# Side-chain substitutions in a minibinder against an Anaerolineae glycosyltransferase

A tryptophan lies amid the helical surface considered here, its broad ring flanked by small alanine, serine and threonine side chains. It belongs to a glycosyltransferase family 1 protein from Anaerolineae, possibly represented by a single domain. All structures and effects on binding described below are computed, not measured in a laboratory.

Target sequence: MSIEPGYIFYLGGFDKRKNLSAVIRAFAIVKGACDETVLVIAGKLPQEDTPFTPDPRRLAAEAGLPQNSVRFLGFVPESAKPALYRGARLFIFPSEYEGFGYPPLEALACGTPVVGSHTASMPEIVGDAGVLLAPSDTEGLAGAMIHILTDDGYHAELRHRAINQAAKFSWQRTAVLTFDAYHQALSLYA

Starting binder: QTFDDLSPEQKELVNKAVKEFREAFSDTLDEIFGPDMSPEDKKLKQSLTNKYTKEFKKWLVKKILQ

The two are predicted to dock like this:
């Protein structure tokens, strides 16, 4: 990908519960404080602009954002995701969405701090490797993003925590798989 | 309940499993860090590899002796 590192990254769908409105409004505040920052949005764009699935391009225009400040990538293949996460200064995901957070966990697995919601499984997944706020807290989201963008020490701390969180989940999975491979052999000597 | 409480055959299997865990986990950490690790990243990878290999061994021994 030919995108300069240090951007804010979102990846996912665009249904209302993903809160792209909050992302874009928060970014407009961030843009005022950090003028060179770019918001990169990945995901298949809506074909129809509805209240249930609002078009983020319209939301960006309504927020008065310059066209070049928000990059819409469309569909991104799985092979391209790691570079996009690693190039990001932070991953923004204030979804009300239930279930395991596929994109937040993916961001952590690339060492990328998460700014998101404190709802559903997000507190368990993110732990202390990001900042979790109410999904509609636009000013809080902007403040968290500005802090990560402008304080290299704080960013480095969150990156360290993201890597630790990803390692924690990875070792548990690897341990179970290794145990299953050896479990029956070990039982023969019990 | 420690590694020393295991039979010789169990010790050999645990040592083998721990070696395989270390390799698989190190490969997973390579994916986390990506191809261009800084010196600080290399130190962190080594530290995490050592830490969780030790945790896996403890966890595995506990599983066997239960």
């Amino acid at each position: 990908m030919s995108i300069e590192p240090g951007y804010i990254f979102y990846l996912g769908g665009f249904d209302k519960r993903k809160n792209l409105s909050a992302v874009i409004r928060a970014f407009a505040i961030v843009k005022g404080a950090c003028d060179e920052t770019v918001l990169v949005i990945a995901g298949k764009l809506p074909q129809e602009d509805t209240p249930f699935t609002p078009d983020p391009r319209r939301l960006a225009a309504e927020a008065g954002l310059p066209q070049n400040s928000v990059r819409f990538l469309g569909f991104v293949p799985e092979s391209a995701k790691p570079a996009l996460y690693r190039g990001a200064r932070l991953f923004i995901f204030p979804s009300e969405y239930e279930g395991f957070g596929y994109p937040p966990l993916e961001a952590l697995a690339c060492g990328t701090p998460v700014v998101g919601s404190h709802t559903a499984s997000m507190p368990e997944i993110v732990g202390d490797a990001g900042v979790l706020l109410a999904p509609s807290d636009t000013e809080g989201l902007a403040g968290a993003m500005i802090h990560i963008l402008t304080d290299d020490g704080y960013h480095a701390e969150l990156r360290h925590r993201a890597i630790n969180q990803a390692a924690k989940f990875s070792w548990q999975r690897t341990a179970v798989l290794t145990f299953d491979a050896y479990h029956q052999a070990l039982s023969l000597y019990a | 309940q420690t590694f020393d409480d295991l039979s010789p055959e169990q010790k050999e299997l645990v040592n083998k499993a721990v070696k395989e865990f270390r390799e698989a986990f190190s490969d997973t950490l390579d994916e986390i860090f990506g191809p261009d690790m800084s010196p600080e990243d290399k130190k962190l990878k080594q530290s995490l590899t050592n830490k969780y290999t030790k945790e896996f061994k403890k966890w595995l021994v506990k599983k066997i002796l239960q």

The 66-residue binder lays two helices across this tryptophan, Trp171, reaching the target's Arg86 and Arg159 in one direction and Tyr189 in the other. Every target residue discussed is numbered above 66. Each trial modifies the best design so far, called the baseline.

## Trial 1: F25M

Introducing F25M into the binder greatly decreases its predicted affinity. Phe25, in the first helix, rests against the target's Ala167, Ser170 and Trp171, whereas the methionine variant cannot be placed reliably. A flexible chain is probably a poor replacement for a rigid ring beside the tryptophan.

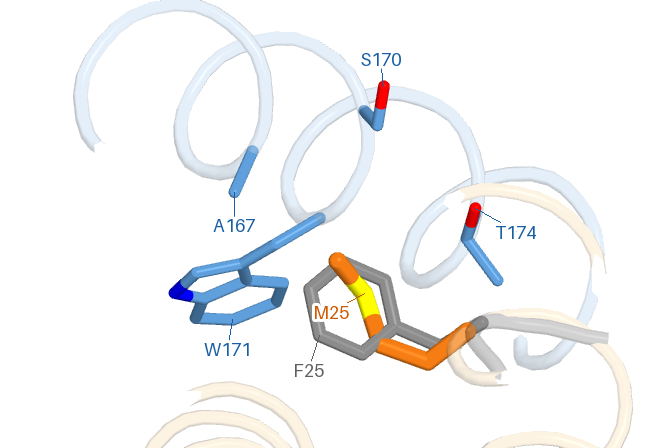
F25M near target Ala167, Ser170, Trp171 and Thr174, with the old side chain gray, the new one orange and target residues blue. Each close-up shows one of several predicted models, with close polar atoms joined by dashes; a bond that most other predictions lack is treated as absent in the text.

## Trial 2: F25M and F33L

Together, F25M and F33L are expected to weaken the complex severely. The original rings meet the target's Trp171 region and Ile163, respectively, but the variant has no dependable pose. Since F25M alone behaves similarly, little is learned about Leu33.

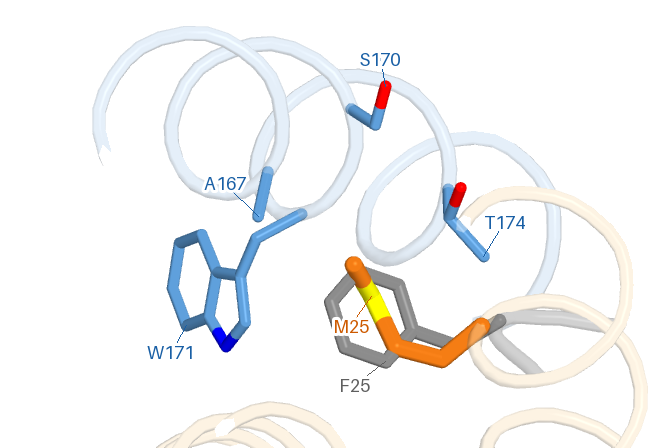
F25M beside target Ala167, Ser170, Trp171 and Thr174.

## Trial 3: I32L and L48A

When the binder is modified through I32L and L48A, its predicted affinity falls. Ile32, late in the first helix, contacts the target's Ala109, Ile163 and Ala166; leucine keeps only Ala109. In the second helix, Ala48 merely grazes Ala167, which Leu48 covers. Thinner packing at either position could be responsible.

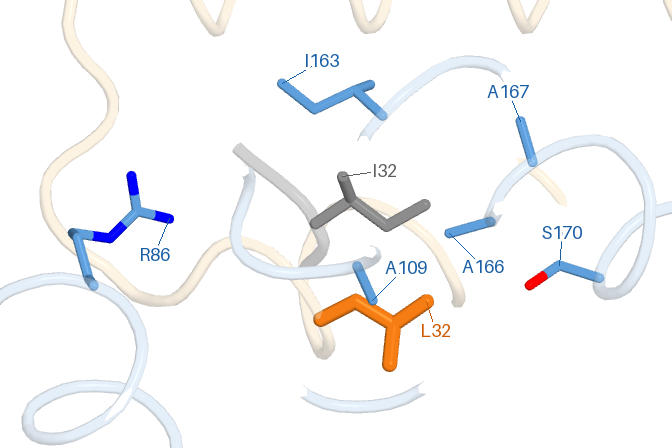
I32L among target Arg86, Ala109, Ile163, Ala166, Ala167 and Ser170.

## Trial 4: G34D and W59I

Judged against the baseline, the G34D/W59I variant has a far looser modelled hold, with no reliable placement. Gly34 is a loop residue that brushes the target's Arg86, while Trp59, in the second helix, covers Ala175 and Phe179. Aspartate may restrict the loop, or isoleucine may leave that nonpolar surface uncovered.

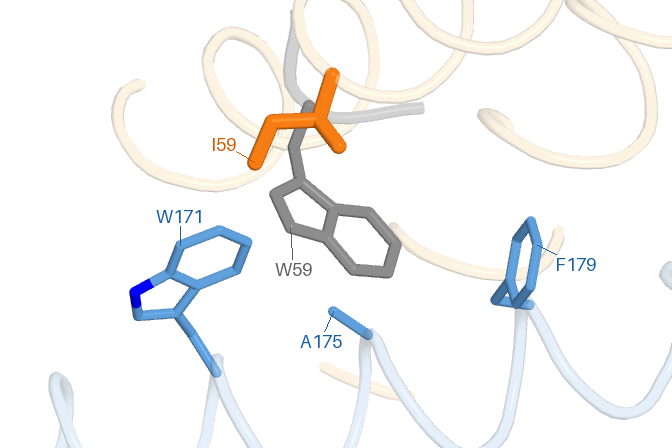
W59I beside target Trp171, Ala175 and Phe179.

## Trial 5: F21E

Introducing F21E sharply lowers predicted affinity. The binder's Phe21 sits against the target's Trp171, Thr174 and Ala175, and with glutamate the pose becomes uncertain. The likely cost is burying a charge, with no opposite charge to meet it, where a nonpolar ring fits.

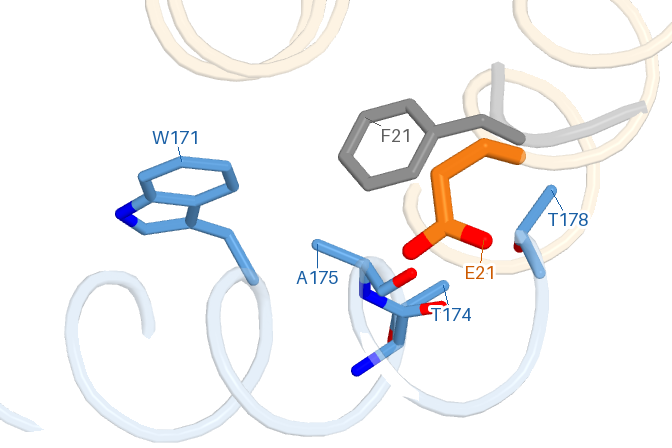
F21E, with the variant laid onto the earlier pose, near target Trp171, Thr174, Ala175 and Thr178.

## Trial 6: E9R and F33A

E9R with F33A is expected to weaken the complex. Arg9 leans on the target's Tyr189 just as Glu9 does. Ala33 gives up the phenylalanine's contact with Ile163 and takes over a backbone hydrogen bond to Arg86 from Glu31, while Ile32 also leaves Ile163. These shifts suggest, without isolating it, that alanine is too small here.

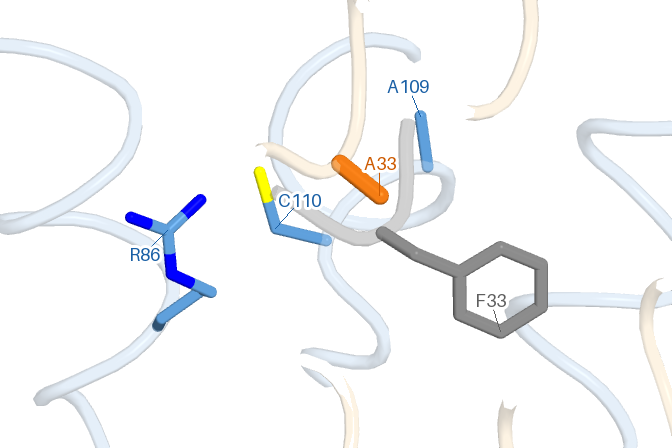
F33A, with the old binder laid onto the new pose, near target Arg86, Ala109 and Cys110.

## Trial 7: T28Q and F33L

With T28Q and F33L in the binder, predicted affinity rises. Thr28, in the first helix, only skims the target's Ser170 and Thr174, but the longer glutamine reaches Arg173 and forms a hydrogen bond. Leu33 preserves the contact with Ile163, and the binder's Leu29 now meets Ala167. The gain cannot be assigned to either substitution, and both enter the baseline.

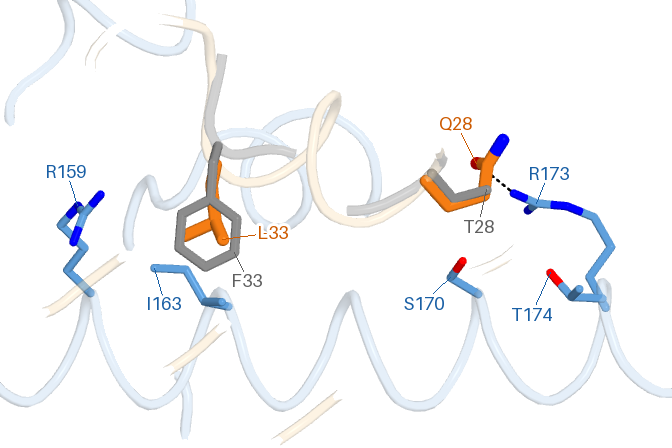
F33L and T28Q with target Arg159, Ile163, Ser170, Arg173 and Thr174.

## Trial 8: L48D

Relative to the new baseline, the L48D variant's computed hold is much looser. Leu48 lies against the target's Ala167, whereas aspartate scarcely reaches Ala167 or Asn164. A short, charged side chain presumably pays for shedding water without restoring the hydrophobic contact.

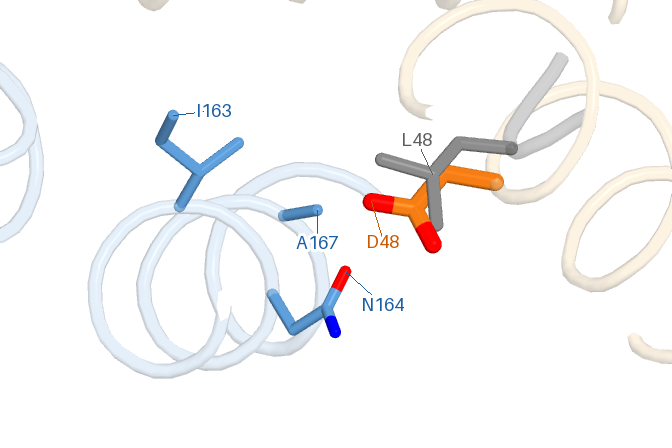
L48D beside target Ile163, Asn164 and Ala167.

## Trial 9: I32S

Introducing I32S increases predicted affinity. Serine relinquishes the target's Ile163 and Ala166 but keeps Ala109, adds Cys110 and makes a backbone hydrogen bond to Arg86. Elsewhere, Gln28 now bonds to Thr174 and Leu48 reaches Ile163, although Phe25 and Leu29 leave Ala167. A small polar residue may let this end of the helix settle more favorably. I32S joins the baseline.

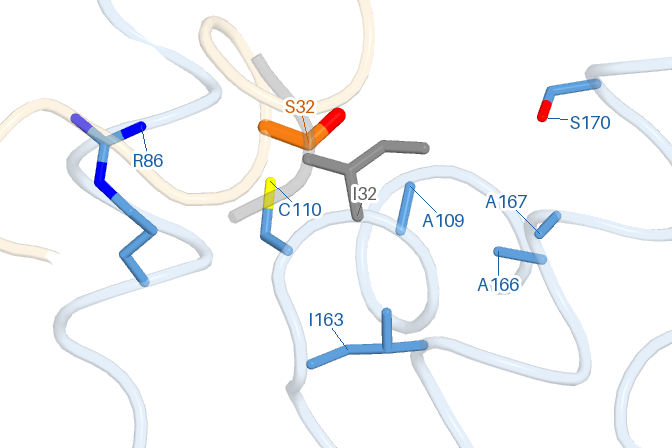
I32S among target Arg86, Ala109, Cys110, Ile163, Ala166, Ala167 and Ser170.

## Trial 10: E20K and S32P

E20K combined with S32P is expected to weaken the complex. Lys20 touches the target's Thr178 and Tyr182 but lacks the glutamate's hydrogen bond to Tyr182. Pro32 meets Cys110 and Ile163, loses the bond to Arg86 and may strain the helix. New polar contacts elsewhere, including a salt bridge from Glu31 to Arg86, apparently do not compensate.

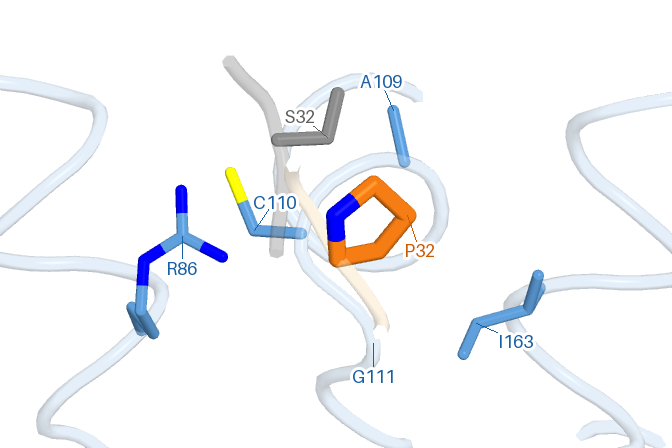
S32P among target Arg86, Ala109, Cys110, Gly111 and Ile163.

## Trial 11: E20T and E31W

When the binder carries E20T and E31W, its predicted affinity holds about steady. Thr20 retains the hydrogen bond to the target's Tyr182 and adds Thr178. Trp31 keeps the backbone bond to Arg86 and extends to Ser79 and Pro82, while Leu48 loses Ile163. The added surface brings no net benefit, and the baseline stands.

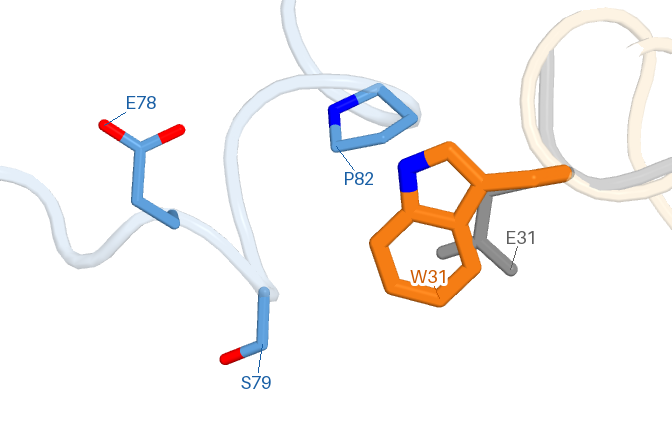
E31W beside target Glu78, Ser79 and Pro82.

## Trial 12: F21Y

Compared with the baseline, the F21Y variant's modelled hold is looser. Tyrosine keeps the target's Thr174 and Ala175 and adds Thr178, but exchanges packing against Trp171 for a hydrogen bond to its backbone. As with glutamate, polarity seems unwelcome here, although retaining the ring carries a smaller penalty.

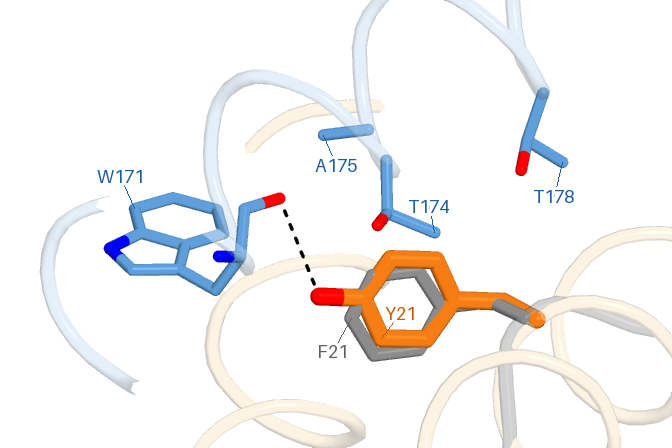
F21Y beside target Trp171, Thr174, Ala175 and Thr178.

## Trial 13: F25V and E31M

Introducing F25V and E31M greatly reduces predicted affinity and leaves the pose unresolved. In the baseline, Phe25 contacts the target's Ser170 and Trp171, and Glu31 makes a backbone bond to Arg86. The earlier results at both positions make the missing ring the likelier cause, though it is not isolated.

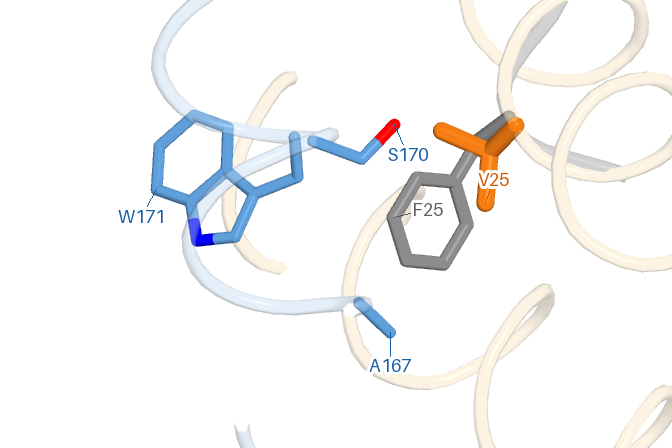
F25V beside target Ala167, Ser170 and Trp171.

## Trial 14: D41A and F56M

D41A and F56M, both in the second helix, are expected to weaken the complex. Ala41 forfeits the salt bridge to the target's Arg159 and finds no lasting partner. Met56 keeps Trp171 and Ala175 but loses Thr178. Either loss could outweigh the contacts gained by Phe25 and Leu48.

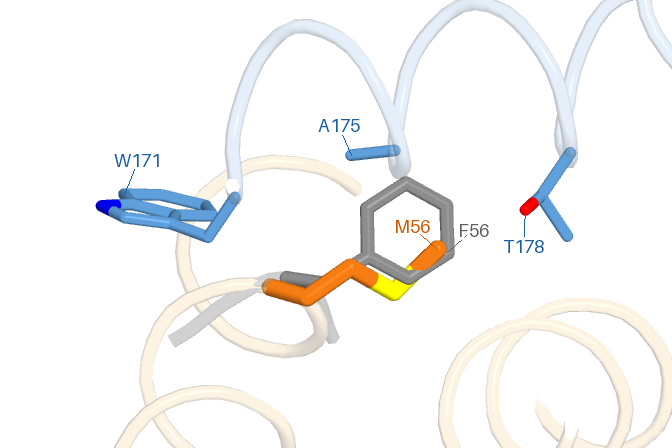
F56M beside target Trp171, Ala175 and Thr178.

## Trial 15: L48W and W59I

With L48W and W59I, predicted affinity falls steeply and no trustworthy pose emerges. Tryptophan may crowd the space that Leu48 fills against the target's Ile163 and Ala167. Isoleucine removes a ring spanning Trp171, Ala175 and Phe179. Both variants containing W59I fare very poorly, but neither tests it alone.

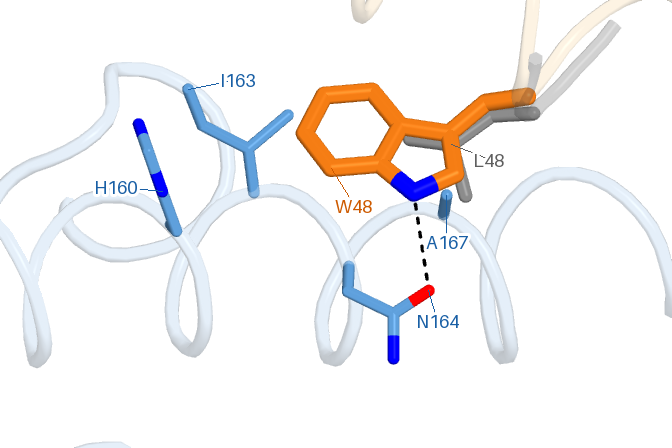
L48W beside target His160, Ile163, Asn164 and Ala167.

## Trial 16: L33F and I64R

Set against the baseline, the L33F/I64R variant's computed hold is far looser, and its placement is uncertain. Leu33 contacts the target's Ile163, and Ile64, near the binder's end, contacts Leu186. The starting design accommodates Phe33, so a charge beside Leu186 is the more plausible cause, although the ring might suit the revised helix less well.

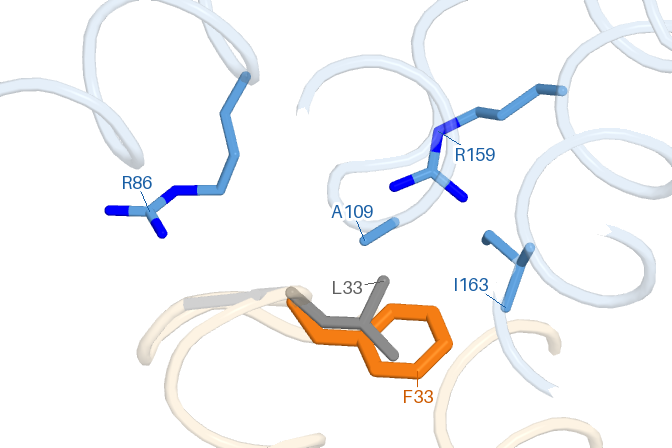
L33F, with the variant laid onto the earlier pose, near target Arg86, Ala109, Arg159 and Ile163.

## Trial 17: Q28L

Introducing Q28L leaves predicted affinity essentially unchanged. Leucine cannot reproduce the glutamine's hydrogen bond to the target's Thr174 and only brushes that residue, while the binder's Tyr52 loses Lys168. The bond therefore appears dispensable in this setting. The baseline keeps Gln28.

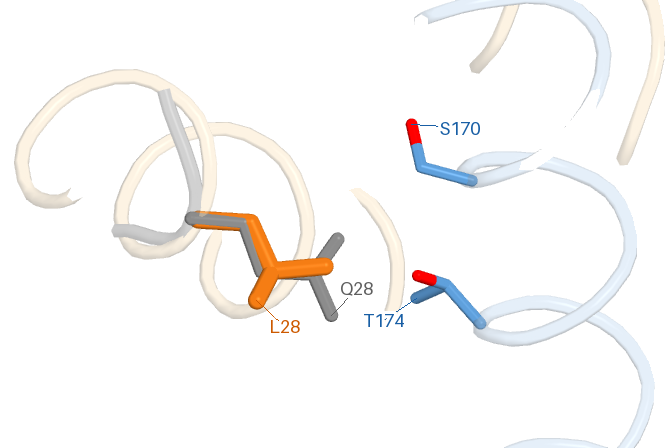
Q28L beside target Ser170 and Thr174.

## The resulting design

The best design is that of trial 9, carrying T28Q, I32S and F33L. It is predicted to bind far better than the starting design, with a confidently modelled interface.

Final binder: QTFDDLSPEQKELVNKAVKEFREAFSDQLDESLGPDMSPEDKKLKQSLTNKYTKEFKKWLVKKILQ

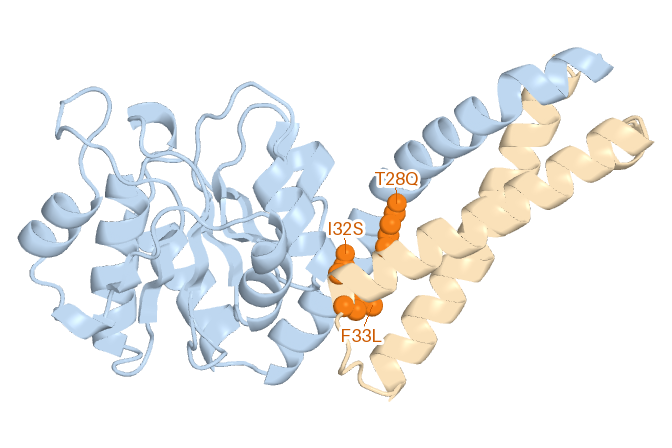
The final complex, with the target pale blue, the binder pale orange and the side chains that differ from the start as orange spheres.

## What the target asks of a binder

The predictions favor an aromatic cluster around the target's Trp171 and Ala175. The clearest evidence is for phenylalanine at binder positions 21 and 25; paired substitutions also support keeping Phe56 and Trp59. Toward Ile163 and Ala167, medium-sized hydrophobic residues suit the surface, with leucine at positions 33 and 48. Near Arg86, Ala109 and Cys110, serine is preferred to isoleucine at position 32.

The favored design also retains the Asp41 salt bridge to Arg159, a hydrogen bond from position 20 to Tyr182, and Ile64 against Leu186, though none is tested alone. Positions 28 and 31 appear more permissive.

The substitutions to avoid are a negative charge at 21 or 48, a hydroxyl on the ring at 21, and loss of the ring at 25. Alanine at 33, proline at 32, tryptophan at 48 and arginine at 64 are suspect on weaker evidence. Across these predictions, an added hydrogen bond or a larger contact surface does not by itself improve a design.